Scientist: The target is a bacterial addiction module antidote protein of the HigA family. Its site consists of helices and neighbouring loops, with glutamates beside hydrophobic side chains. The binder is a nanobody.

Target sequence: MTSKSSIIIRRKTMPKRVGEPIHPGEILAEELEFMGINGVELATKIDVPKNRIYQIVNGERSITADTALRLGKFFGTGPRIWLKLQIAYDLDVASKQMGNVLNDIFTYEHQLT

Starting nanobody: EVQLVESGGGVVQPGGSLRLSCAASGFDIELYAMYWYRQAAGIERELIARINLNGLQEYVDSVKGRFTISRDNSENTMYLQMNSLRAEDTGLYYCAKRGGKKSPGPNGKIWGQGTLVTVSS

A model of the two together, with the target as the first chain:
């Protein structure tokens, strides 16, 4: 009667992170340095408070969709790359904090009976 | 695990060409600025080319017009096409990625092992 009567449990070792997590603000700061533009100039050009830029560059503030759209327009990259950078950072940080916690969570596998 | 592996170095005569590769693993190469550095004997590593996250290419004057940085995101690989090579281009070539703020690597970057380019007659 049950079509999903078995679940295969497979233990996985979570990969250890190498290298320090990179906040998207570090990438933003690097791009500004190469362009010769400071944070105040960027804030003016994309119409945001300068404190938002300072917090992002210092790794204190996440890049939201609103900020990603503004940066995407200014840099000509579109917004998605900025959000992908934020996602990569968040995953890197969380993975380091979790250590081996995920090793006890088994990937669901569906088997035909 | 972040890893960068350079290849394609070798011995070439002046005026010749080489194509260096930098295969990346453990991250998406499209998301970060990527760098080529070179190091001549007894000298600090020098930045020679950069490709940023929007594809903008930047070069030092000594290689501008002769070297081309590029990347293939589907292969997760960066390249350096080196044309019109000169004896002064001899050195160990490194690809690099920005490390985190507290990264212990030189210049705060994650480095490959380097690939040797020798330009001699």
């Amino acid at each position: 009667m049950t079509s999903k009567s078995s679940i295969i449990i497979r233990r996985k070792t979570m990969p250890k992170r190498v290298g320090e997590p990179i906040h998207p603000g570090e990438i933003l700061a690097e791009e500004l340095e190469f362009m010769g533009i400071n944070g105040v100039e960027l804030a003016t050009k994309i119409d945001v408070p300068k404190n938002r830029i300072y917090q992002i560059v210092n790794g204190e503030r996440s890049i939201t969709a609103d900020t990603a759209l503004r940066l995407g327009k200014f840099f000509g990259t579109g917004p998605r790359i900025w959000l992908k950078l934020q996602i990569a950072y968040d995953l890197d940080v969380a993975s380091k904090q979790m250590g081996n916690v995920l090793n006890d969570i088994f990937t669901y596998e569906h088997q035909l009976t | 695990e972040v890893q960068l592996v350079e290849s394609g170095g070798g011995v070439v005569q002046p005026g010749g060409s080489l194509r260096l590769s930098c295969a990346a693993s453990g991250f998406d190469i499209e998301l970060y600025a990527m760098y080529w550095y070179r190091q001549a004997a007894g000298i600090e590593r020098e930045l020679i080319a950069r490709i940023n996250l929007n594809g903008l290419q930047e070069y030092v004057d000594s290689v501008k017009g002769r070297f081309t940085i590029s990347r293939d995101n589907s292969e997760n690989t960066m390249y350096l096409q080196m044309n019109s090579l000169r004896a002064e281009d001899t050195g160990l070539y490194y690809c690099a990625k920005r490390g985190g703020k507290k990264s212990p690597g030189p210049n705060g970057k994650i480095w490959g092992q380097g690939t040797l380019v020798t330009v001699s007659s």

How do they meet?

Colleague: All structures and outcomes here come from computation, not experiment. Numbering runs sequentially along each chain, without an antibody scheme. In CDR1, binder Leu31 and Tyr32 cover hydrophobic residues, binder Glu30 pairs with target Lys84, and binder Tyr35 hydrogen-bonds to target Glu30. CDR2 meets target Glu31 and Phe34, while CDR3 reaches target Glu20 and Glu26.

Scientist: Would Y32I+R50A be a step backward for this binder?

Colleague: Yes, predicted binding worsens greatly. Binder Tyr32 lies against target Ile22, Ile27 and Leu85, while binder Arg50 pairs with target Glu31 and touches Phe34. The mutant has no reliable pose. Losing either side chain could be responsible.

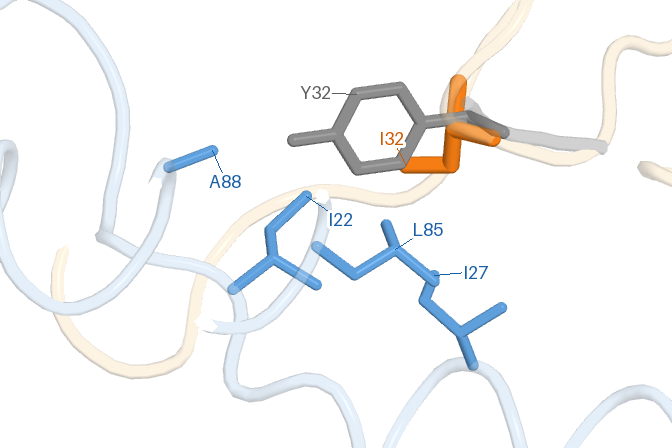
Y32I overlaid on the earlier pose near target Ile22, Ile27 and Leu85, with the old side chain gray, the new orange and target residues blue. These views use one predicted model apiece and draw its polar contacts as dashes; the text goes by what most predictions agree on, which may be fewer bonds.

Scientist: How should R98H+G99M rank against the running best?

Colleague: Level in predicted binding, so the starting design stays. In CDR3, Arg98 only grazes the target, whereas His98 hydrogen-bonds to target Glu26 and rests against its Glu30. Met99 adds little. Binder Asn52 loses its hydrogen bond to target Glu31, perhaps offsetting the gain.

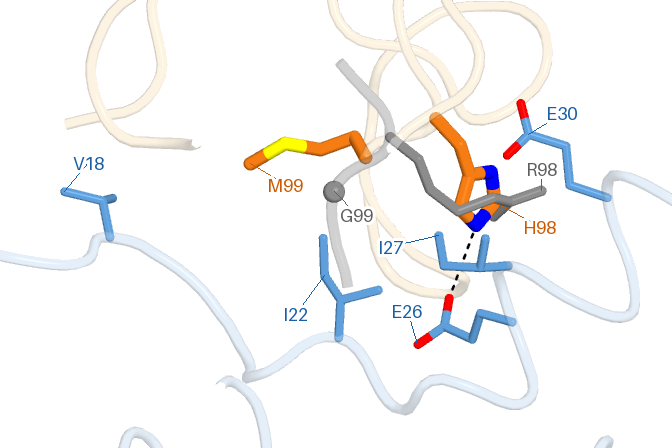
R98H+G99M near target Ile22, Glu26 and Glu30.

Scientist: Would Y32F be considered affinity-maturing?

Colleague: No, predicted affinity stays flat, and it is not kept. Binder Phe32 still meets target Ile22 and Ile27 but leaves Leu85. Binder Leu53 gains target Ile27, while binder Asn52 loses its hydrogen bond. The tyrosine hydroxyl seems dispensable.

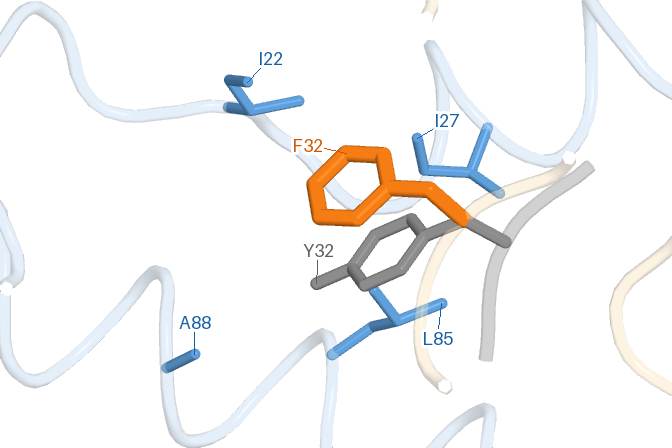
Y32F near target Ile22, Ile27 and Leu85.

Scientist: How does G100S+P104G affect the bound state?

Colleague: It is predicted to stabilise it, and this mutant becomes the running best. In CDR3, Gly100 hardly reaches the target, whereas Ser100 sits against target Glu20 and Ile22 and hydrogen-bonds to Glu26. A small hydrogen-bond donor plausibly suits this acidic patch. Binder position 104 makes no lasting contact either way, though glycine could contribute through loop flexibility.

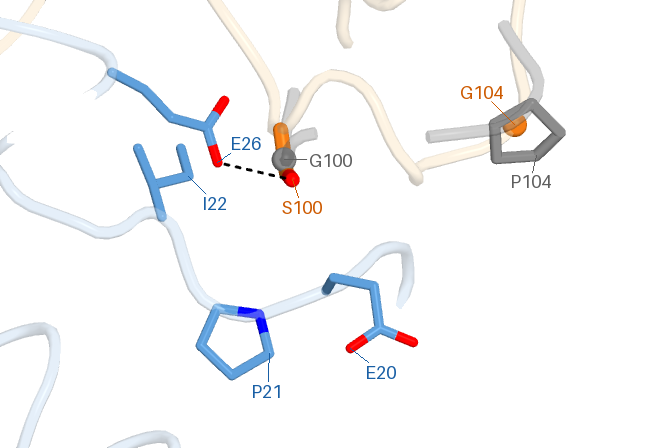
G100S+P104G with target Glu20, Ile22 and Glu26.

Scientist: Is binding lost with N54Y+S100D?

Colleague: Predicted binding declines, and the pose moves. In CDR2, Tyr54 trades a hydrogen bond to the target's Phe75 backbone for packing against Phe75 and Thr77. Binder Asp100 bonds to the target's Glu20 backbone but loses Glu26 and Ile22. Negative charge among glutamates may be costly, though either mutation could be responsible.

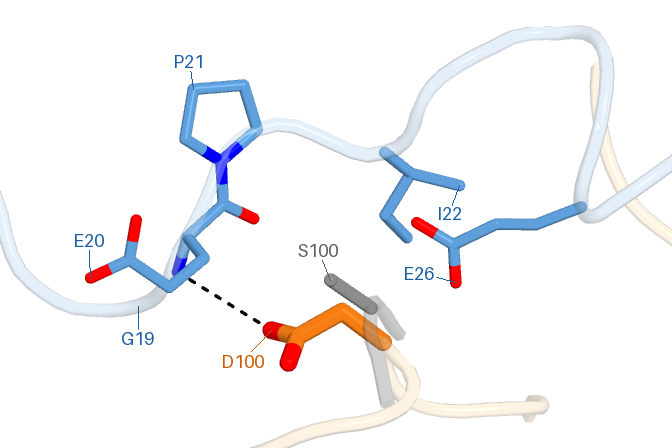
S100D near target Glu20, Ile22 and Glu26.

Scientist: Does L31F+K97R bind more tightly or more loosely than the running best?

Colleague: Far more loosely, by prediction, with no dependable pose. Binder Leu31 nestles against target Ile81, Lys84 and Leu85, where a ring may fit poorly. Binder Lys97 only brushes target Ile22, but its replacement could disturb CDR3.

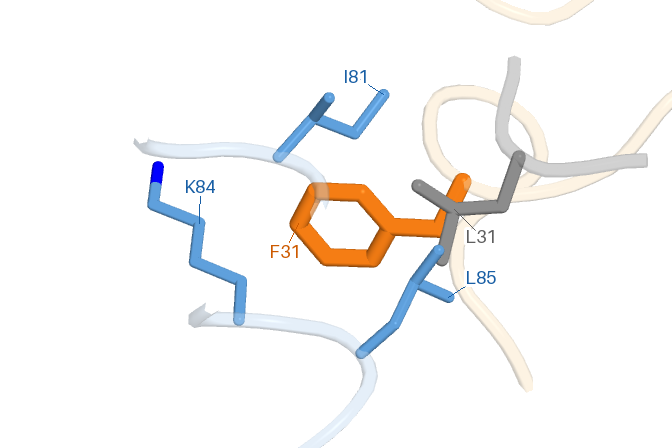
L31F near target Ile81, Lys84 and Leu85.

Scientist: Would A33P+N52F be a step backward?

Colleague: More like standing still in the predictions, so neither is kept. In CDR1, Pro33 meets target Ile27 and Glu30, where alanine has little contact. Binder Phe52 lies against target Glu31 and Phe34. The pose shifts, and hydrogen bonds from binder positions 52 and 54 disappear, possibly cancelling the added packing.

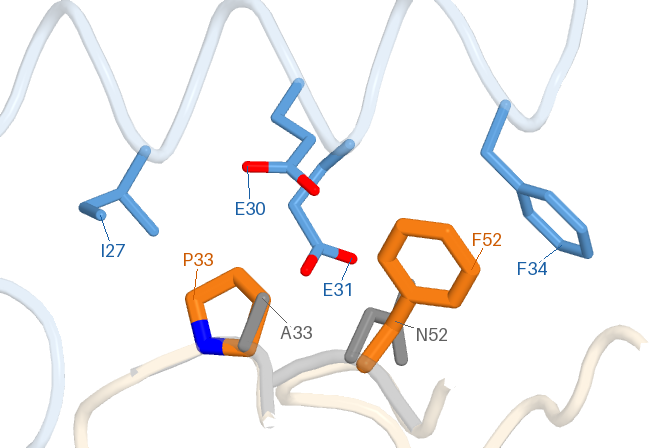
A33P+N52F near target Ile27, Glu30, Glu31 and Phe34, with the old binder overlaid on the new pose.

Scientist: Where does A33L rank against the running best?

Colleague: Far below it in predicted binding. Binder Leu33 reaches target Ile27 and Glu30, as proline does, but the pose moves: binder Leu31 and Tyr32 both lose target Leu85, and Tyr32 also loses Ile27. The longer side chain seems to wedge its neighbours off their hydrophobic patch.

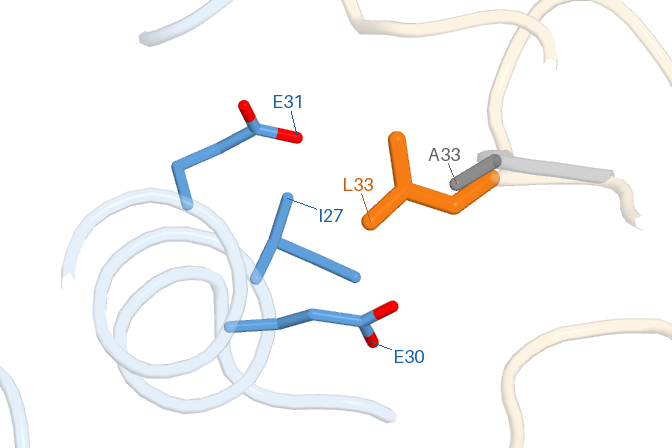
A33L near target Ile27 and Glu30, with the old binder overlaid on the new pose.

Scientist: Does Y32W mature affinity?

Colleague: No, it sharply erodes predicted affinity. No trustworthy pose remains to compare with binder Tyr32's fit against target Ile22, Ile27 and Leu85. Since phenylalanine is tolerated, tryptophan's double ring is probably too bulky.

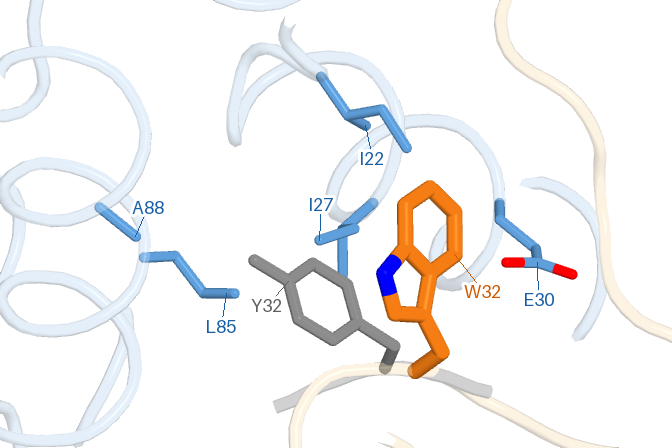
Y32W near target Ile22, Ile27 and Leu85.

Scientist: What is the impact of Y32S+L53H on the bound state?

Colleague: The modelled complex is strongly destabilised, with no convincing pose. Serine removes the binder's Tyr32 ring, and histidine puts a polar group where binder Leu53 meets target Ile27, Glu31 and Ile81. Both plausibly weaken hydrophobic packing, but their effects cannot be separated.

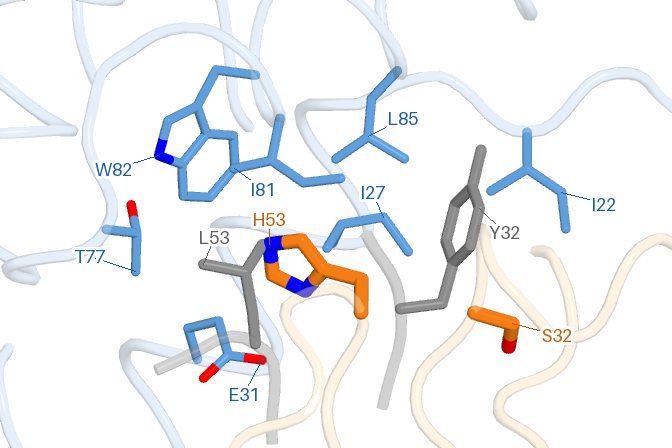
Y32S+L53H near target Ile22, Ile27, Ile81 and Leu85.

Scientist: Is binding lost with N52F alone?

Colleague: No, it is predicted to be preserved, and the running best stays. Binder Phe52 gives up the hydrogen bond to target Glu31 and leans on Phe34. In the shifted pose, binder Asn54 switches from the target's Phe75 backbone to Glu31, which may compensate.

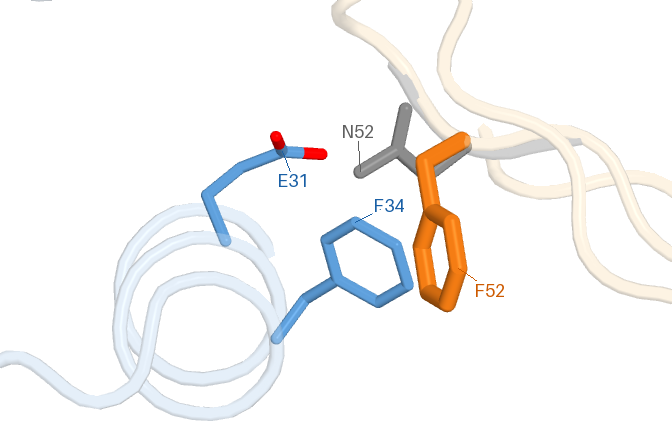
N52F near target Glu31 and Phe34, with the old binder overlaid on the new pose.

Scientist: Does E58Y+K101R bind more tightly or more loosely?

Colleague: More tightly, by prediction, and both join the running best. In CDR2, Glu58 has no stable contact at this stage, whereas Tyr58 rests against target Phe34. Binder Arg101 retains lysine's backbone hydrogen bond to target Glu26, adds packing and a salt bridge there, and bonds to the target's Val57 backbone. Aromatic packing and arginine's extra hydrogen-bond donors may both help, although binder Tyr32 loses target Ile22 and binder Arg98 loses a salt bridge to target Glu30.

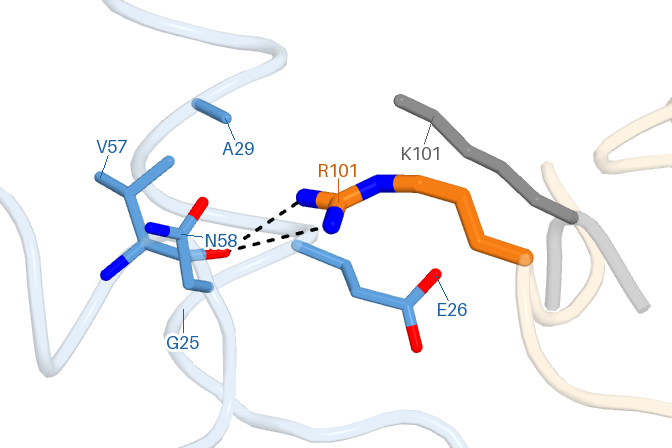
K101R near target Glu26 and Val57.

Scientist: Would S100G+K102N be a step backward?

Colleague: Yes, predicted binding worsens. Binder Ser100 and Lys102 both lie against target Glu20, which their replacements merely skim. Binder Arg101 also loses its salt bridge to target Glu26 and its bond to Val57, suggesting that one or both neighbours help position it.

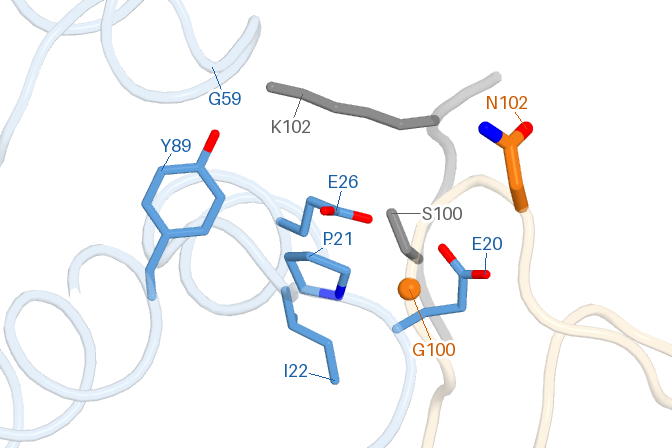
S100G+K102N near target Glu20, Pro21 and Glu26.

Scientist: How does N52F rank when made on the current running best?

Colleague: Far below it in predicted binding. Binder Phe52 again loses the hydrogen bond to target Glu31, but now presses against Ile27, Glu31 and Trp82. The pose shifts, with binder Leu31 leaving target Ile81 and Leu85, and binder Tyr32 leaving target Ile27. Tolerance of this mutation apparently depends on the rest of the binder.

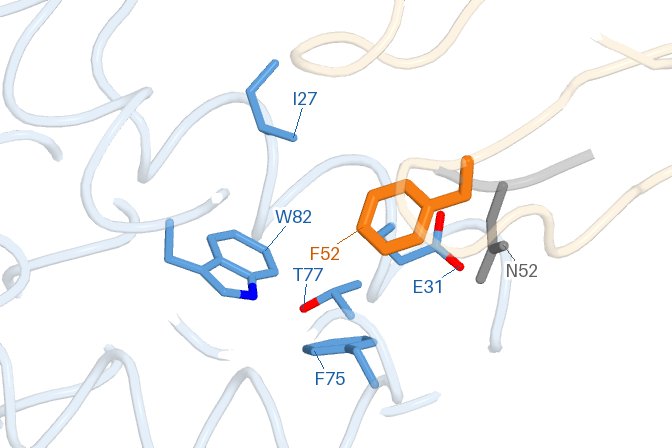
N52F near target Ile27, Glu31 and Trp82.

Scientist: Would R50K+N52D count as affinity-maturing?

Colleague: No, predicted affinity falls steeply. Binder Arg50 and Asn52 both engage target Glu31. In the mutant, Lys50 holds no lasting contact, and Asp52 puts a negative charge beside that glutamate, probably repelling it. The pose moves, and binder Tyr35 loses target Glu30.

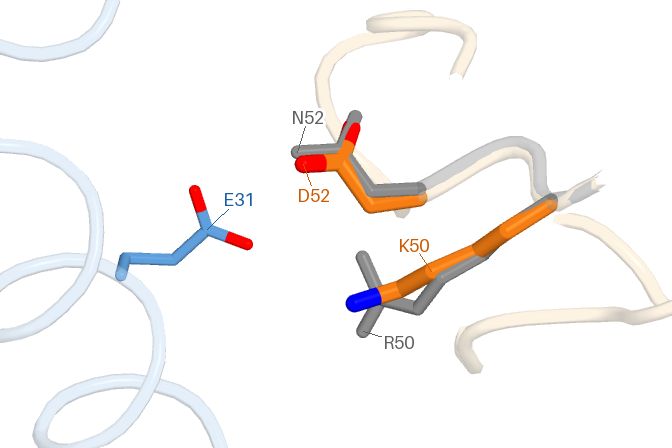
R50K+N52D near target Glu31, with the old binder overlaid on the new pose.

Scientist: What does L31F+R98F do to the bound state?

Colleague: It is predicted to destabilise it greatly. Binder Phe31 retains target Ile81 and Lys84 but loses Leu85. Binder Phe98 packs broadly, yet cannot form the salt bridge Arg98 now makes with target Glu26. Binder Arg101 also loses target Val57. Both mutants containing L31F fare badly, but neither isolates it.

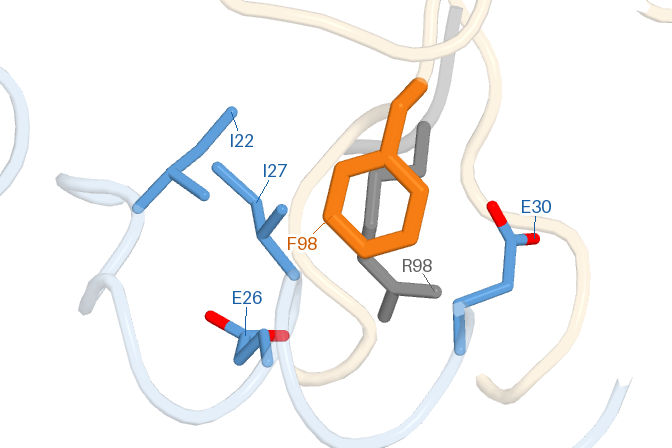
R98F near target Ile22, Glu26, Ile27 and Glu30.

Scientist: Is binding lost with G99A?

Colleague: No, predicted binding improves, and the mutation is kept. Like glycine, binder Ala99 only grazes target Ile22 and Glu26. Binder Leu53 gains target Trp82, while binder Arg101 loses its salt bridge to target Glu26. These contacts do not clearly explain the gain; alanine may stiffen CDR3.

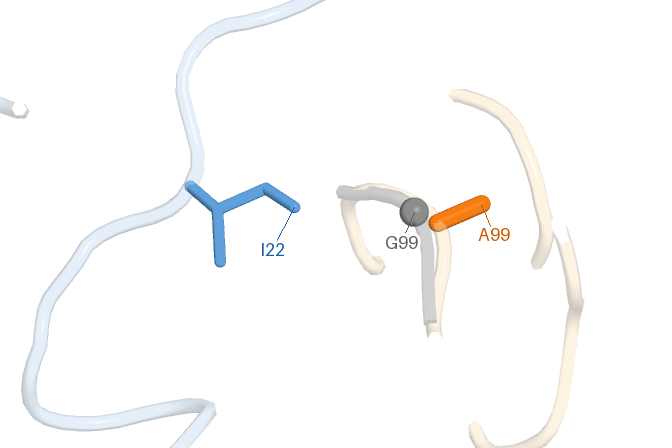
G99A near target Ile22.

Scientist: Which design is best overall?

Colleague: The one carrying E58Y+G99A+G100S+K101R+P104G. It is predicted to bind far better than the start, with moderate confidence in its modelled interface.

Final nanobody: EVQLVESGGGVVQPGGSLRLSCAASGFDIELYAMYWYRQAAGIERELIARINLNGLQYYVDSVKGRFTISRDNSENTMYLQMNSLRAEDTGLYYCAKRASRKSGGPNGKIWGQGTLVTVSS

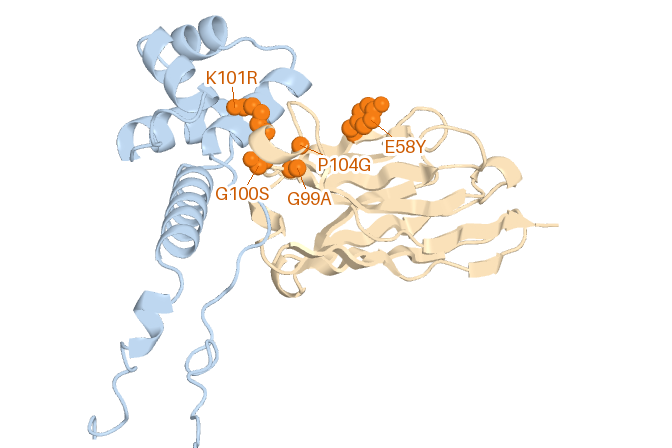
The final complex, with the target pale blue, the binder pale orange and side chains that differ from the start as orange spheres.

Scientist: What does this target want from a binder?

Colleague: The predictions favor a closely fitted hydrophobic centre: binder Leu31, Leu53 and tyrosine or phenylalanine at 32, covering the patch around target Ile27, Ile81, Trp82 and Leu85. Beside it, binder Tyr58 and Arg50 rest against target Phe34.

Around that centre, they favor hydrogen-bond donors and complementary charges. Binder Arg50 and Asn52 serve target Glu31, binder Tyr35 serves target Glu30, binder Asn54 reaches the target's Phe75 backbone, and binder Glu30 pairs with target Lys84. In CDR3, they favor small Ala99 and Ser100 among basic Arg98, Arg101 and Lys102, facing target Glu20 and Glu26.

They disfavor tryptophan at binder position 32, leucine at 33 and, once Tyr58 and Arg101 are present, phenylalanine at 52. Paired mutations also argue, less directly, against removing the ring at 32, enlarging Leu31, replacing Arg50, or placing aspartate at 52 or 100 beside the target's glutamates.